# Reading a minibinder interface on PsbP

A leucine on a strand of PsbP, a protein from Mucilaginibacter, offers its branched, oily side chain to any approaching partner. It belongs to a site built from strands, helices and loops, addressed here by a 66-residue minibinder. Every structure and binding effect below is computed, and none is measured.

Target sequence: MKKIYALVITLLITAGIVNAQDGWVTHKGDNRVSVKFPTDPKELVPGSFIASDKDSIAYIFTIVDFVQVAGIDSVALAPIKATPEFAAQLKTGMNQSLPDVNLEDFSISTWKGFTSYHSTGTDSKKKNYDLFMFIIGNKLYSVSTIIPEGVSTKGREFFSNSIQISN

Starting binder: SLSRAERRLMKRILLPLPVTLKVGKYQMDNGIEVTVEYLEFDGDIVTIHARDDDTGERFYIEIDLD

Predicted starting complex, target first:
């Protein structure tokens, strides 16, 4: 009796809290990956979406399809994606788009069974960059934040935890 | 270490800008083709630095996220 009642209450409270507390909106990136943004995101360029919050934290979600951009499928990616050479090329690409940011080397790991990459950096205005990426099949997903100096990292944690993988 | 075939494959991968943009051609809403070169972030302002592919002229677009 109490266990069943507690389960029902917990489900209703969780649903109400999610809808009322965060105000964040689901953005479906493709058929596999979605994230939540604090407000309706803007498309920066095709495949890259951005939003900010009250604290001026920028939240960026990007999808790169290697078949589309380079004709490289998941079979070809498999032997190289977890290599230091591949991670170094990710850093080089990021430095092209963010020339004012002093990035650390990407660390290579596994996240939910997928090859993942993580780096941090700062720019000349002391904003803190957090770059998290992972590969599913032939696609690279990037879930990144830019946090002004002295601002809480709670928004970044919520953004990263909002990543949903569909089968 | 990478094999010879893997090094060749790596050189074929011109990794686009995976976090924010692909370096390459985009079409603006007004039909102009542009190459996006880099981004700057300053508070709630994002500045997109681009080049008009027909004229070679460089320009920027400011987007206010607030």
């Amino acid at each position: 009796m109490k266990k069943i009642y507690a389960l029902v209450i917990t489900l209703l409270i969780t649903a109400g809290i999610v809808n009322a507390q965060d105000g964040w909106v689901t953005h479906k990136g493709d058929n596999r990956v979605s994230v939540k943004f604090p407000t309706d995101p803007k498309e920066l360029v095709p495949g890259s979406f951005i939003a900010s919050d009250k604290d001026s934290i920028a939240y960026i979600f990007t999808i790169v399809d290697f078949v589309q951009v380079a004709g490289i499928d998941s079979v070809a990616l498999a032997p190289i994606k977890a290599t230091p050479e591949f991670a170094a090329q990710l850093k080089t690409g990021m430095n092209q788009s963010l020339p004012d940011v002093n990035l650390e080397d990407f660390s290579i790991s596994t996240w939910k069974g997928f090859t993942s990459y993580h780096s941090t950096g700062t720019d000349s205005k002391k904003k803190n960059y957090d770059l998290f990426m992972f590969i599913i099949g032939n696609k690279l997903y990037s879930v990144s934040t830019i946090i002004p100096e002295g601002v809480s990292t709670k928004g970044r944690e919520f953004f990263s935890n909002s990543i949903q993988i569909s089968n | 270490s990478l094999s010879r075939a893997e090094r060749r494959l790596m050189k074929r991968i011109l990794l686009p800008l995976p976090v924010t943009l692909k370096v390459g051609k985009y079409q603006m809403d007004n039909g102009i083709e542009v190459t996006v070169e880099y981004l700057e972030f300053d508070g709630d302002i994002v500045t997109i630095h681009a080049r008009d592919d027909d004229t070679g002229e460089r320009f920027y677009i400011e987007i206010d996220l607030d």

Mutations are always in the binder. Each mutant is compared with the parent, the best design so far, and is carried forward only if it improves on it.

## 1. D42E

Problem: Would D42E make a stronger or a weaker candidate for binding?

Solution: Neither; the prediction is about equal. On the binder's second strand, both acids form a salt bridge with target K125, which apparently accommodates either length.

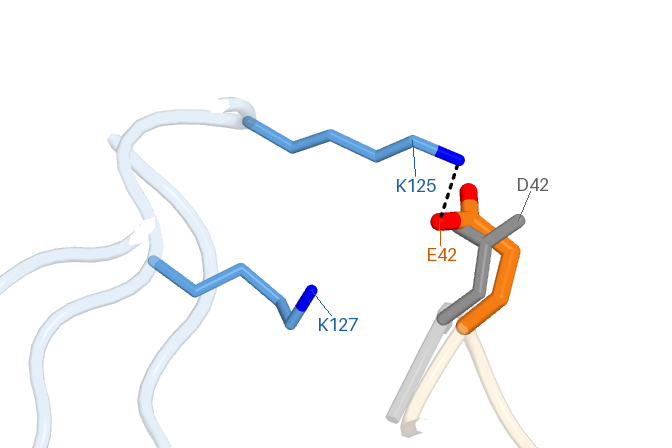
D42E beside target K125 and K127, with the old side chain gray, the new one orange and target residues blue. The close-ups each come from a single predicted structure, whose polar contacts are dashed; the text follows the consensus of the predictions, so the two can differ.

## 2. T20A

Problem: Does T20A gain or lose affinity for the target?

Solution: Predicted affinity is essentially unchanged. This loop threonine rests on target I60. Alanine instead touches target M94 and hydrogen-bonds through its backbone to T62, plausibly an even trade.

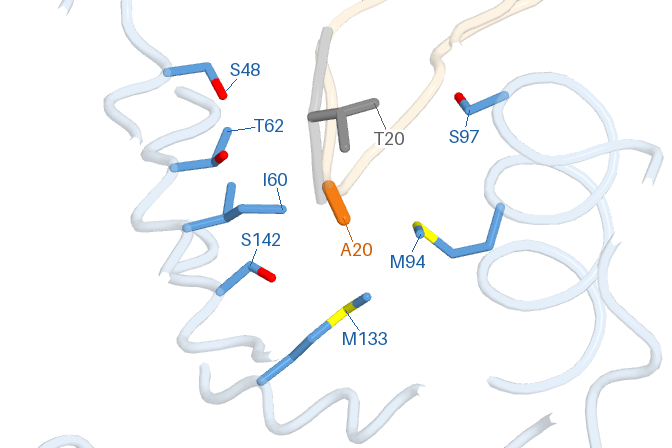
T20A near target I60, T62 and M94.

## 3. L2M, E6L, I13V, I48L

Problem: Is this mutant expected to keep, gain or lose binding?

Solution: It is likely to keep it. Near the binder's start, M2 retains target E85 but loses T83. In the helix, L6 still meets target I80, while the shorter V13 holds target I72 but loses F86. On the third strand, L48 stays against target L44. Much of the packing survives, which may explain the tolerance.

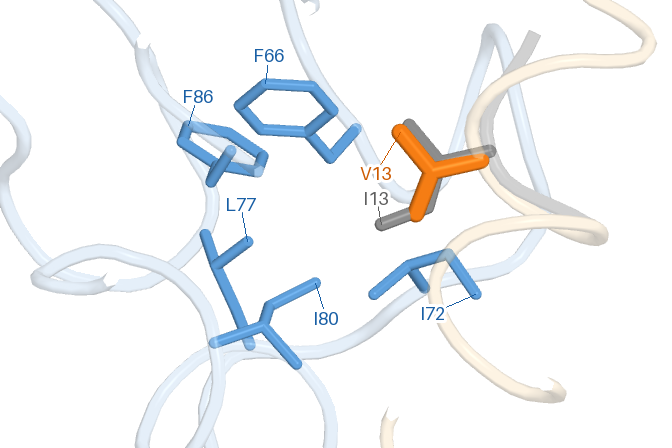
I13V near target I72 and F86.

## 4. M10S, Y26V, F41E, D66Y

Problem: Which binds more tightly, this mutant or the parent?

Solution: The parent, by a large predicted margin. The mutant has no reliable placement on the target. In the parent, helical M10 lies against target I80, E85, F86 and Q89; strand residue Y26 covers target V45 and P46; and F41 nestles among target I50, I60, L98 and I146. Terminal D66 hardly participates. Losing so much hydrophobic bulk probably hurts, though no single mutation can be blamed.

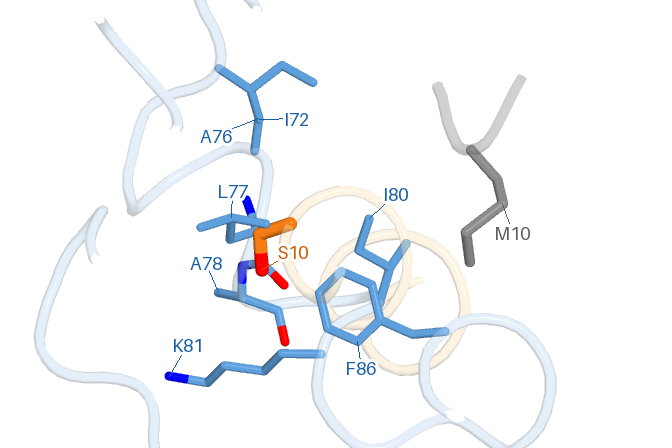
M10S, laid onto the parent's pose, near target I80 and F86.

## 5. P18N, D44N

Problem: Would this pair make a stronger or a weaker candidate?

Solution: Neither, the model suggests. Loop residue P18 only grazes target V64, so there seems little to lose when asparagine makes no lasting contact. In another loop, N44 keeps the aspartate's hydrogen bond to target S52 but drops the one to S56.

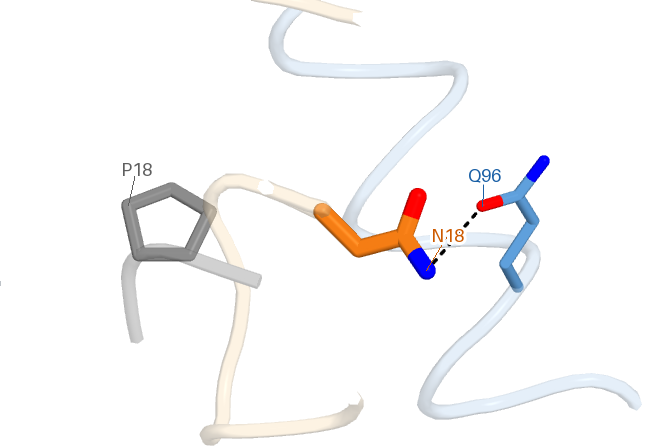
P18N near target Q96, with the old binder laid onto the new pose.

## 6. K22F

Problem: Does K22F gain or lose affinity?

Solution: It gains a great deal of predicted affinity and becomes the parent. The loop lysine has no stable partner, whereas phenylalanine fits against target L44, S48, I60, M94 and S97. Burying a ring on this largely nonpolar surface probably drives the gain. The binder also repositions, bringing its V19 to target F66 and its L39 to target L44.

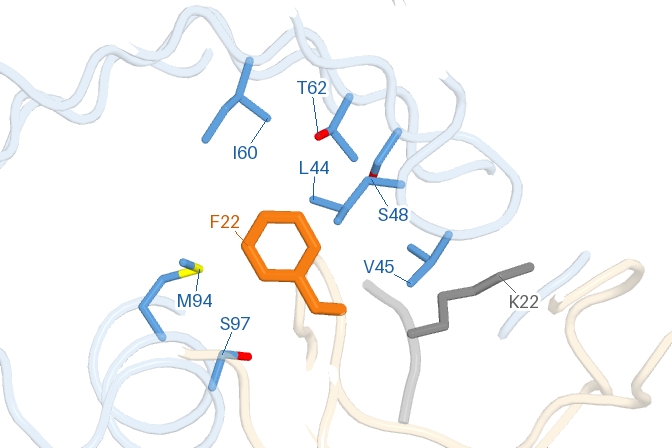
K22F among target L44, S48, I60, M94 and S97.

## 7. Y38G, L65N

Problem: Should we expect this mutant to keep, gain or lose binding?

Solution: Expect a large loss. On the second strand, glycine gives up the tyrosine's contact with target P99. Near the binder's end, N65 still touches target I50 and adds hydrogen bonds to S52, but binder F22 loses target L44. The new polar bonds apparently cannot repay the lost packing, and glycine may also loosen the strand.

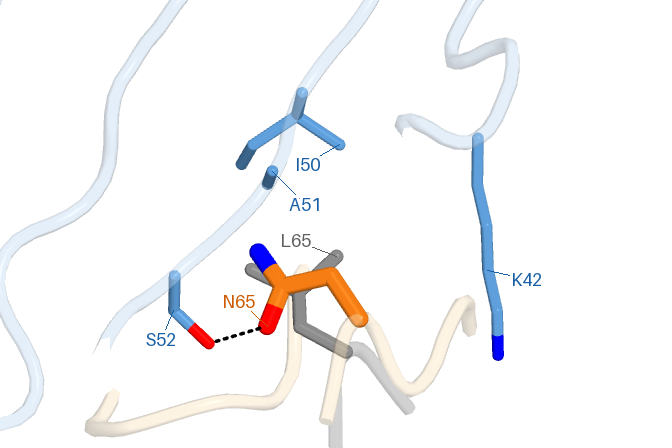
L65N beside target I50 and S52.

## 8. L14A, V19T, T20S, D44N

Problem: Compared with the parent, does this mutant bind more tightly?

Solution: Yes, in the prediction, and all four mutations carry forward. In the loop, T19 leaves target F66 for F86, Q89 and L90, hydrogen-bonding to the Q89 backbone. S20 stays on target G93 and adds a backbone hydrogen bond to S97, while binder P18 gains target F66. Helical A14 gives up target Q68, V69 and A70, and N44 now only brushes target S52 and S56. A better-seated loop may outweigh these losses, but the credit cannot be divided.

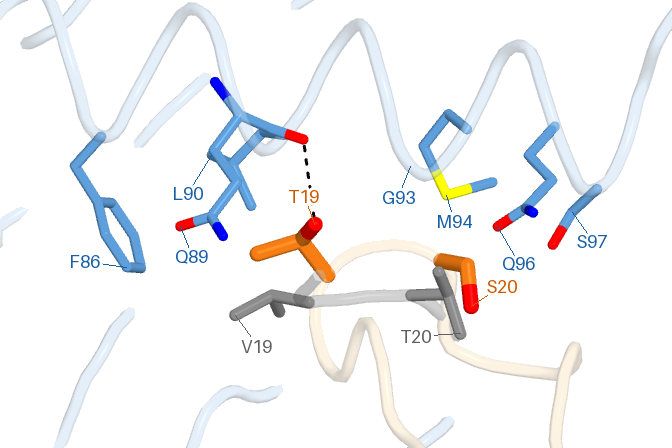
V19T and T20S near target F86, Q89, L90, G93 and S97.

## 9. V46L

Problem: Would V46L be a stronger or a weaker candidate?

Solution: Far weaker, by prediction. Both side chains touch target L44 from the third strand, but binder L39 now loses that same partner and P18 loses target F66. The extra bulk may crowd a closely fitted region.

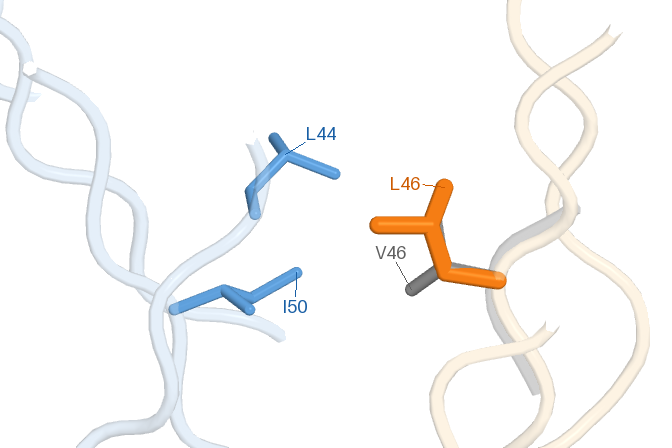
V46L beside target L44 and I50.

## 10. P18N

Problem: Does P18N alone gain or lose affinity in the current parent?

Solution: It loses much of its predicted affinity. Proline now lies against target F66 and V69; asparagine meets target G93 instead, and the binder shifts. The mutation was tolerated in mutant 5, when proline was scarcely engaged. Its cost here probably comes from abandoning a hydrophobic contact formed since then.

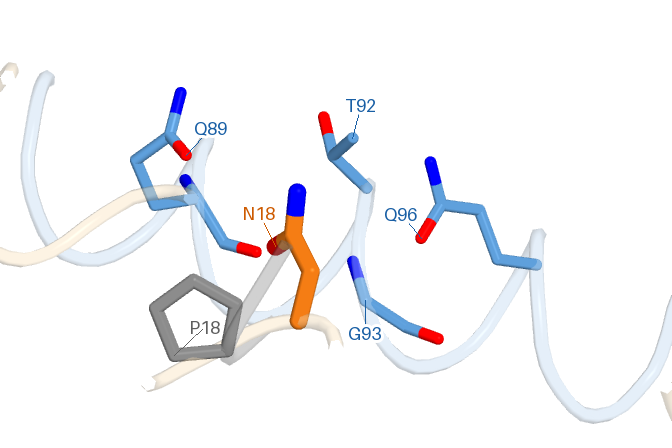
P18N near target Q89 and G93, with the old binder laid onto the new pose.

## 11. L39R

Problem: Is L39R expected to keep, gain or lose binding?

Solution: It is likely to lose heavily. This strand position keeps its backbone hydrogen bond with target S97, and arginine adds a side-chain bond there and contact with L98. However, it leaves target L44, the binder moves, and its P18 loses target F66. A long, charged side chain seems a poor substitute in this oily cluster.

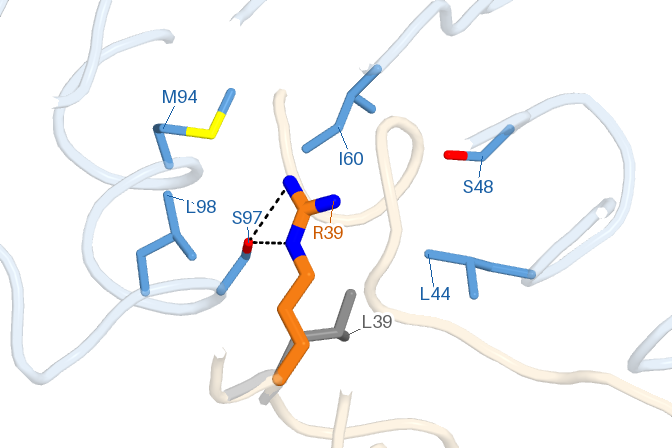
L39R near target L44, S97 and L98.

## 12. Y38I, F41H

Problem: Which is the tighter binder, this mutant or the parent?

Solution: The parent is predicted to be much tighter, and the mutant's position is uncertain. On the second strand, Y38 normally meets target S97 and P99, while F41 fills the hydrophobic patch around target I50 and I146. Histidine keeps a ring but adds polarity, which may suit that patch poorly. Losing the tyrosine could also contribute.

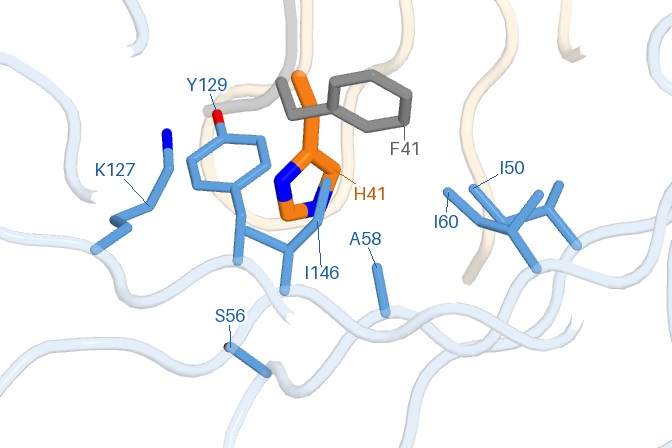
F41H near target I50, I60 and I146.

## 13. Y26L, F41A

Problem: Would these mutations give a stronger or a weaker candidate?

Solution: A much weaker one, according to the model, which finds no dependable pose. Leucine replaces the ring over target V45 and P46, and alanine is presumably too short to span target I50, I60, L98 and I146. Both replacements are nonpolar, suggesting that size and shape matter too.

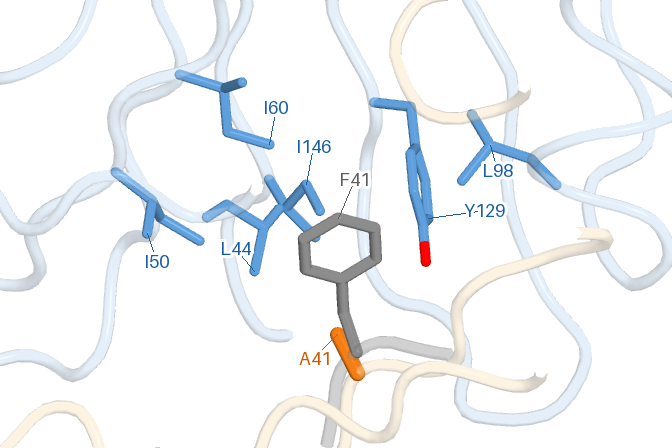
F41A near target I50, I60, L98 and I146.

## 14. I13L, L17G

Problem: Does this pair gain or lose affinity?

Solution: It gains predicted affinity and becomes the parent. Helical I13 has no steady contact by this stage, but leucine reaches target F66, I72 and F86, with a backbone hydrogen bond to Q89. Loop residue G17 surrenders target Q89 and G93. Binder L2 also picks up target T83 and E85, and E6 picks up target I80. Leucine's shape, glycine's flexibility or both may help the helix settle.

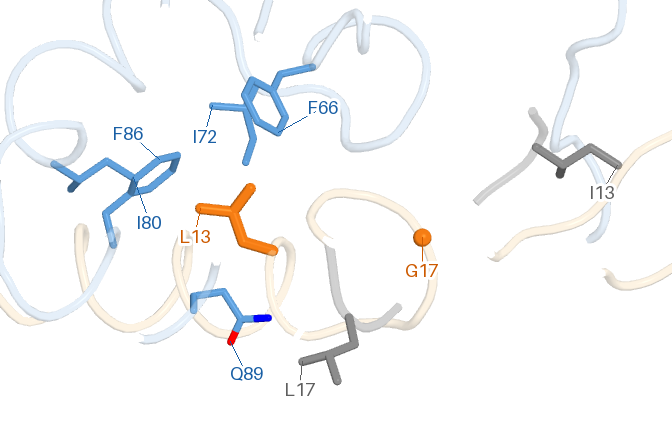
I13L and L17G near target F66, I72, F86 and Q89, with the old binder laid onto the new pose.

## 15. L2A, L13Y, P18L, L65H

Problem: Is this mutant expected to keep, gain or lose binding?

Solution: It is likely to lose binding. A2 lets go of target T83 and E85, Y13 leaves the patch of target F66, I72 and F86, and L18 leaves target F66 and V69. H65 retains target I50. Binder L9 also trades target I72 and A76 for V45. The helix appears displaced, perhaps because tyrosine is too bulky, though its effect is not isolated.

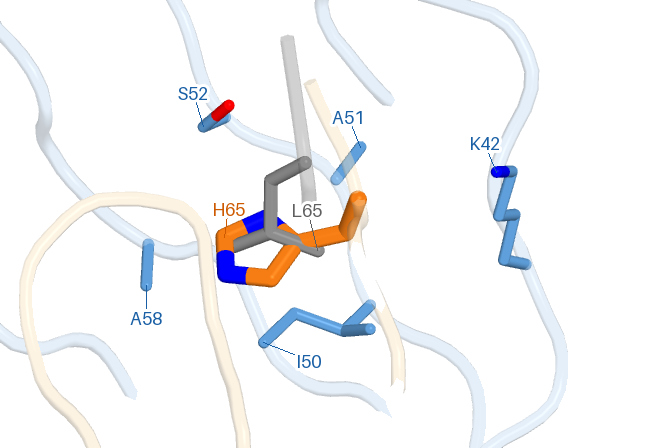
L65H beside target I50 and S52.

## 16. P18M

Problem: Which binds more tightly, P18M or the parent?

Solution: Neither; the predictions look equivalent. Methionine keeps target F66 and V69 and adds A70, while binder R12 loses a hydrogen bond to target G71 and L21 loses target M133. Covering this hydrophobic surface seems to matter more than proline's rigidity.

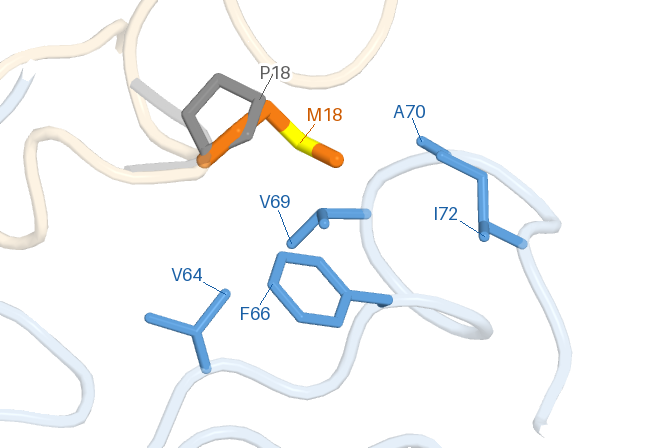
P18M against target F66, V69 and A70.

## 17. L2R, E37Q, F41Q, D42S

Problem: Would this mutant be a stronger or a weaker candidate?

Solution: The model finds it far weaker. R2 loses target T83 and E85, and position 37 remains peripheral. On the second strand, Q41 and S42 hydrogen-bond to target K127 and K125 respectively, but glutamine leaves target I50, I60 and L98. The binder shifts, and its helix loses target I72, A76 and I80. Polar bonds again seem inadequate payment for hydrophobic packing.

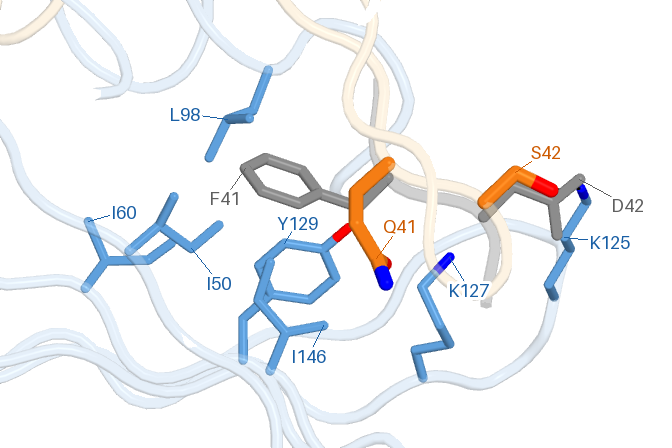
F41Q and D42S near target I50, I60, K125 and K127.

## 18. Q27V, V46A

Problem: Does this mutant gain or lose affinity?

Solution: Neither; predicted affinity holds. Position 27, on the first strand, has no stable target contact either way. A46 only skims target L44 and I50, where valine packs against L44. Taken with mutant 9, this suggests that position 46 tolerates shrinking better than growing.

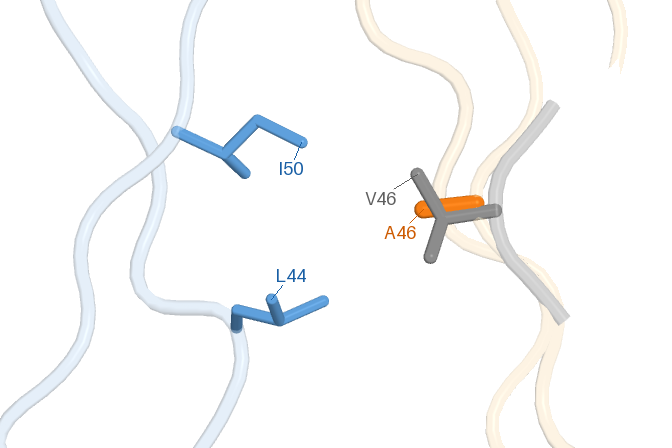
V46A beside target L44 and I50.

## 19. L9K, E37Y

Problem: Should this pair keep, gain or lose binding?

Solution: It is predicted to lose binding. Helical L9 lies against target I72, A76 and I80, whereas lysine finds no lasting partner. Y37 merely brushes target Q96. Binder R7 and M10 turn up at target E43, L44 and V45, suggesting that a charge on the helix's oily face dislodges it.

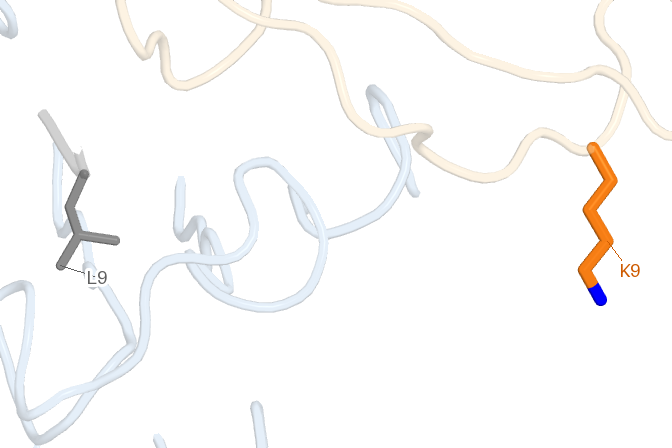
L9K, with the old binder laid onto the new pose and no target residue close enough to draw.

## What this target wants

The best design is mutant 14, carrying I13L, L14A, L17G, V19T, T20S, K22F and D44N. It is predicted to bind far better than the start, with a confidently modelled interface.

Final binder: SLSRAERRLMKRLALPGPTSLFVGKYQMDNGIEVTVEYLEFDGNIVTIHARDDDTGERFYIEIDLD

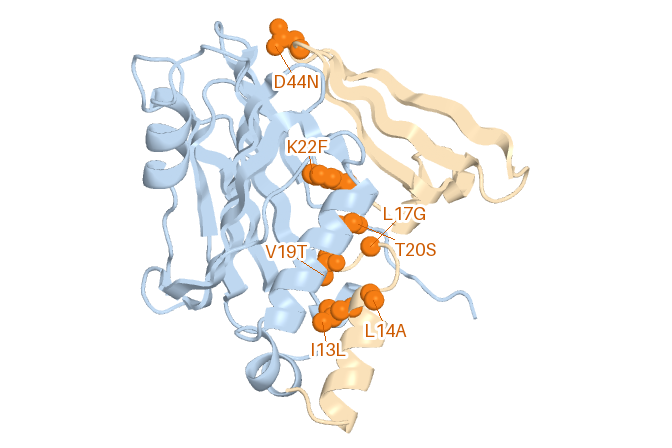
The final complex, with the target pale blue, the binder pale orange and side chains that differ from the start as orange spheres.

The predictions favor hydrophobic coverage of neighboring patches. Binder F22, the clearest single gain, puts an aromatic ring against target L44 and I60, with nonpolar L39 alongside and nothing larger than valine at 46. Binder F41 covers target I50, I60, L98 and I146; every mutant replacing it fares far worse, though each has other mutations. The rings of Y26 and Y38 appear worth keeping on similarly mixed evidence.

On the helical side, the models favor leucines at binder positions 9 and 13 around target I72, and proline or methionine at 18 against target F66 and V69. Small polar residues at 19 and 20 suit the target helix bearing Q89 and S97.

The predictions argue against putting charges on these oily surfaces, crowding target L44, or exchanging hydrophobic packing for extra hydrogen bonds.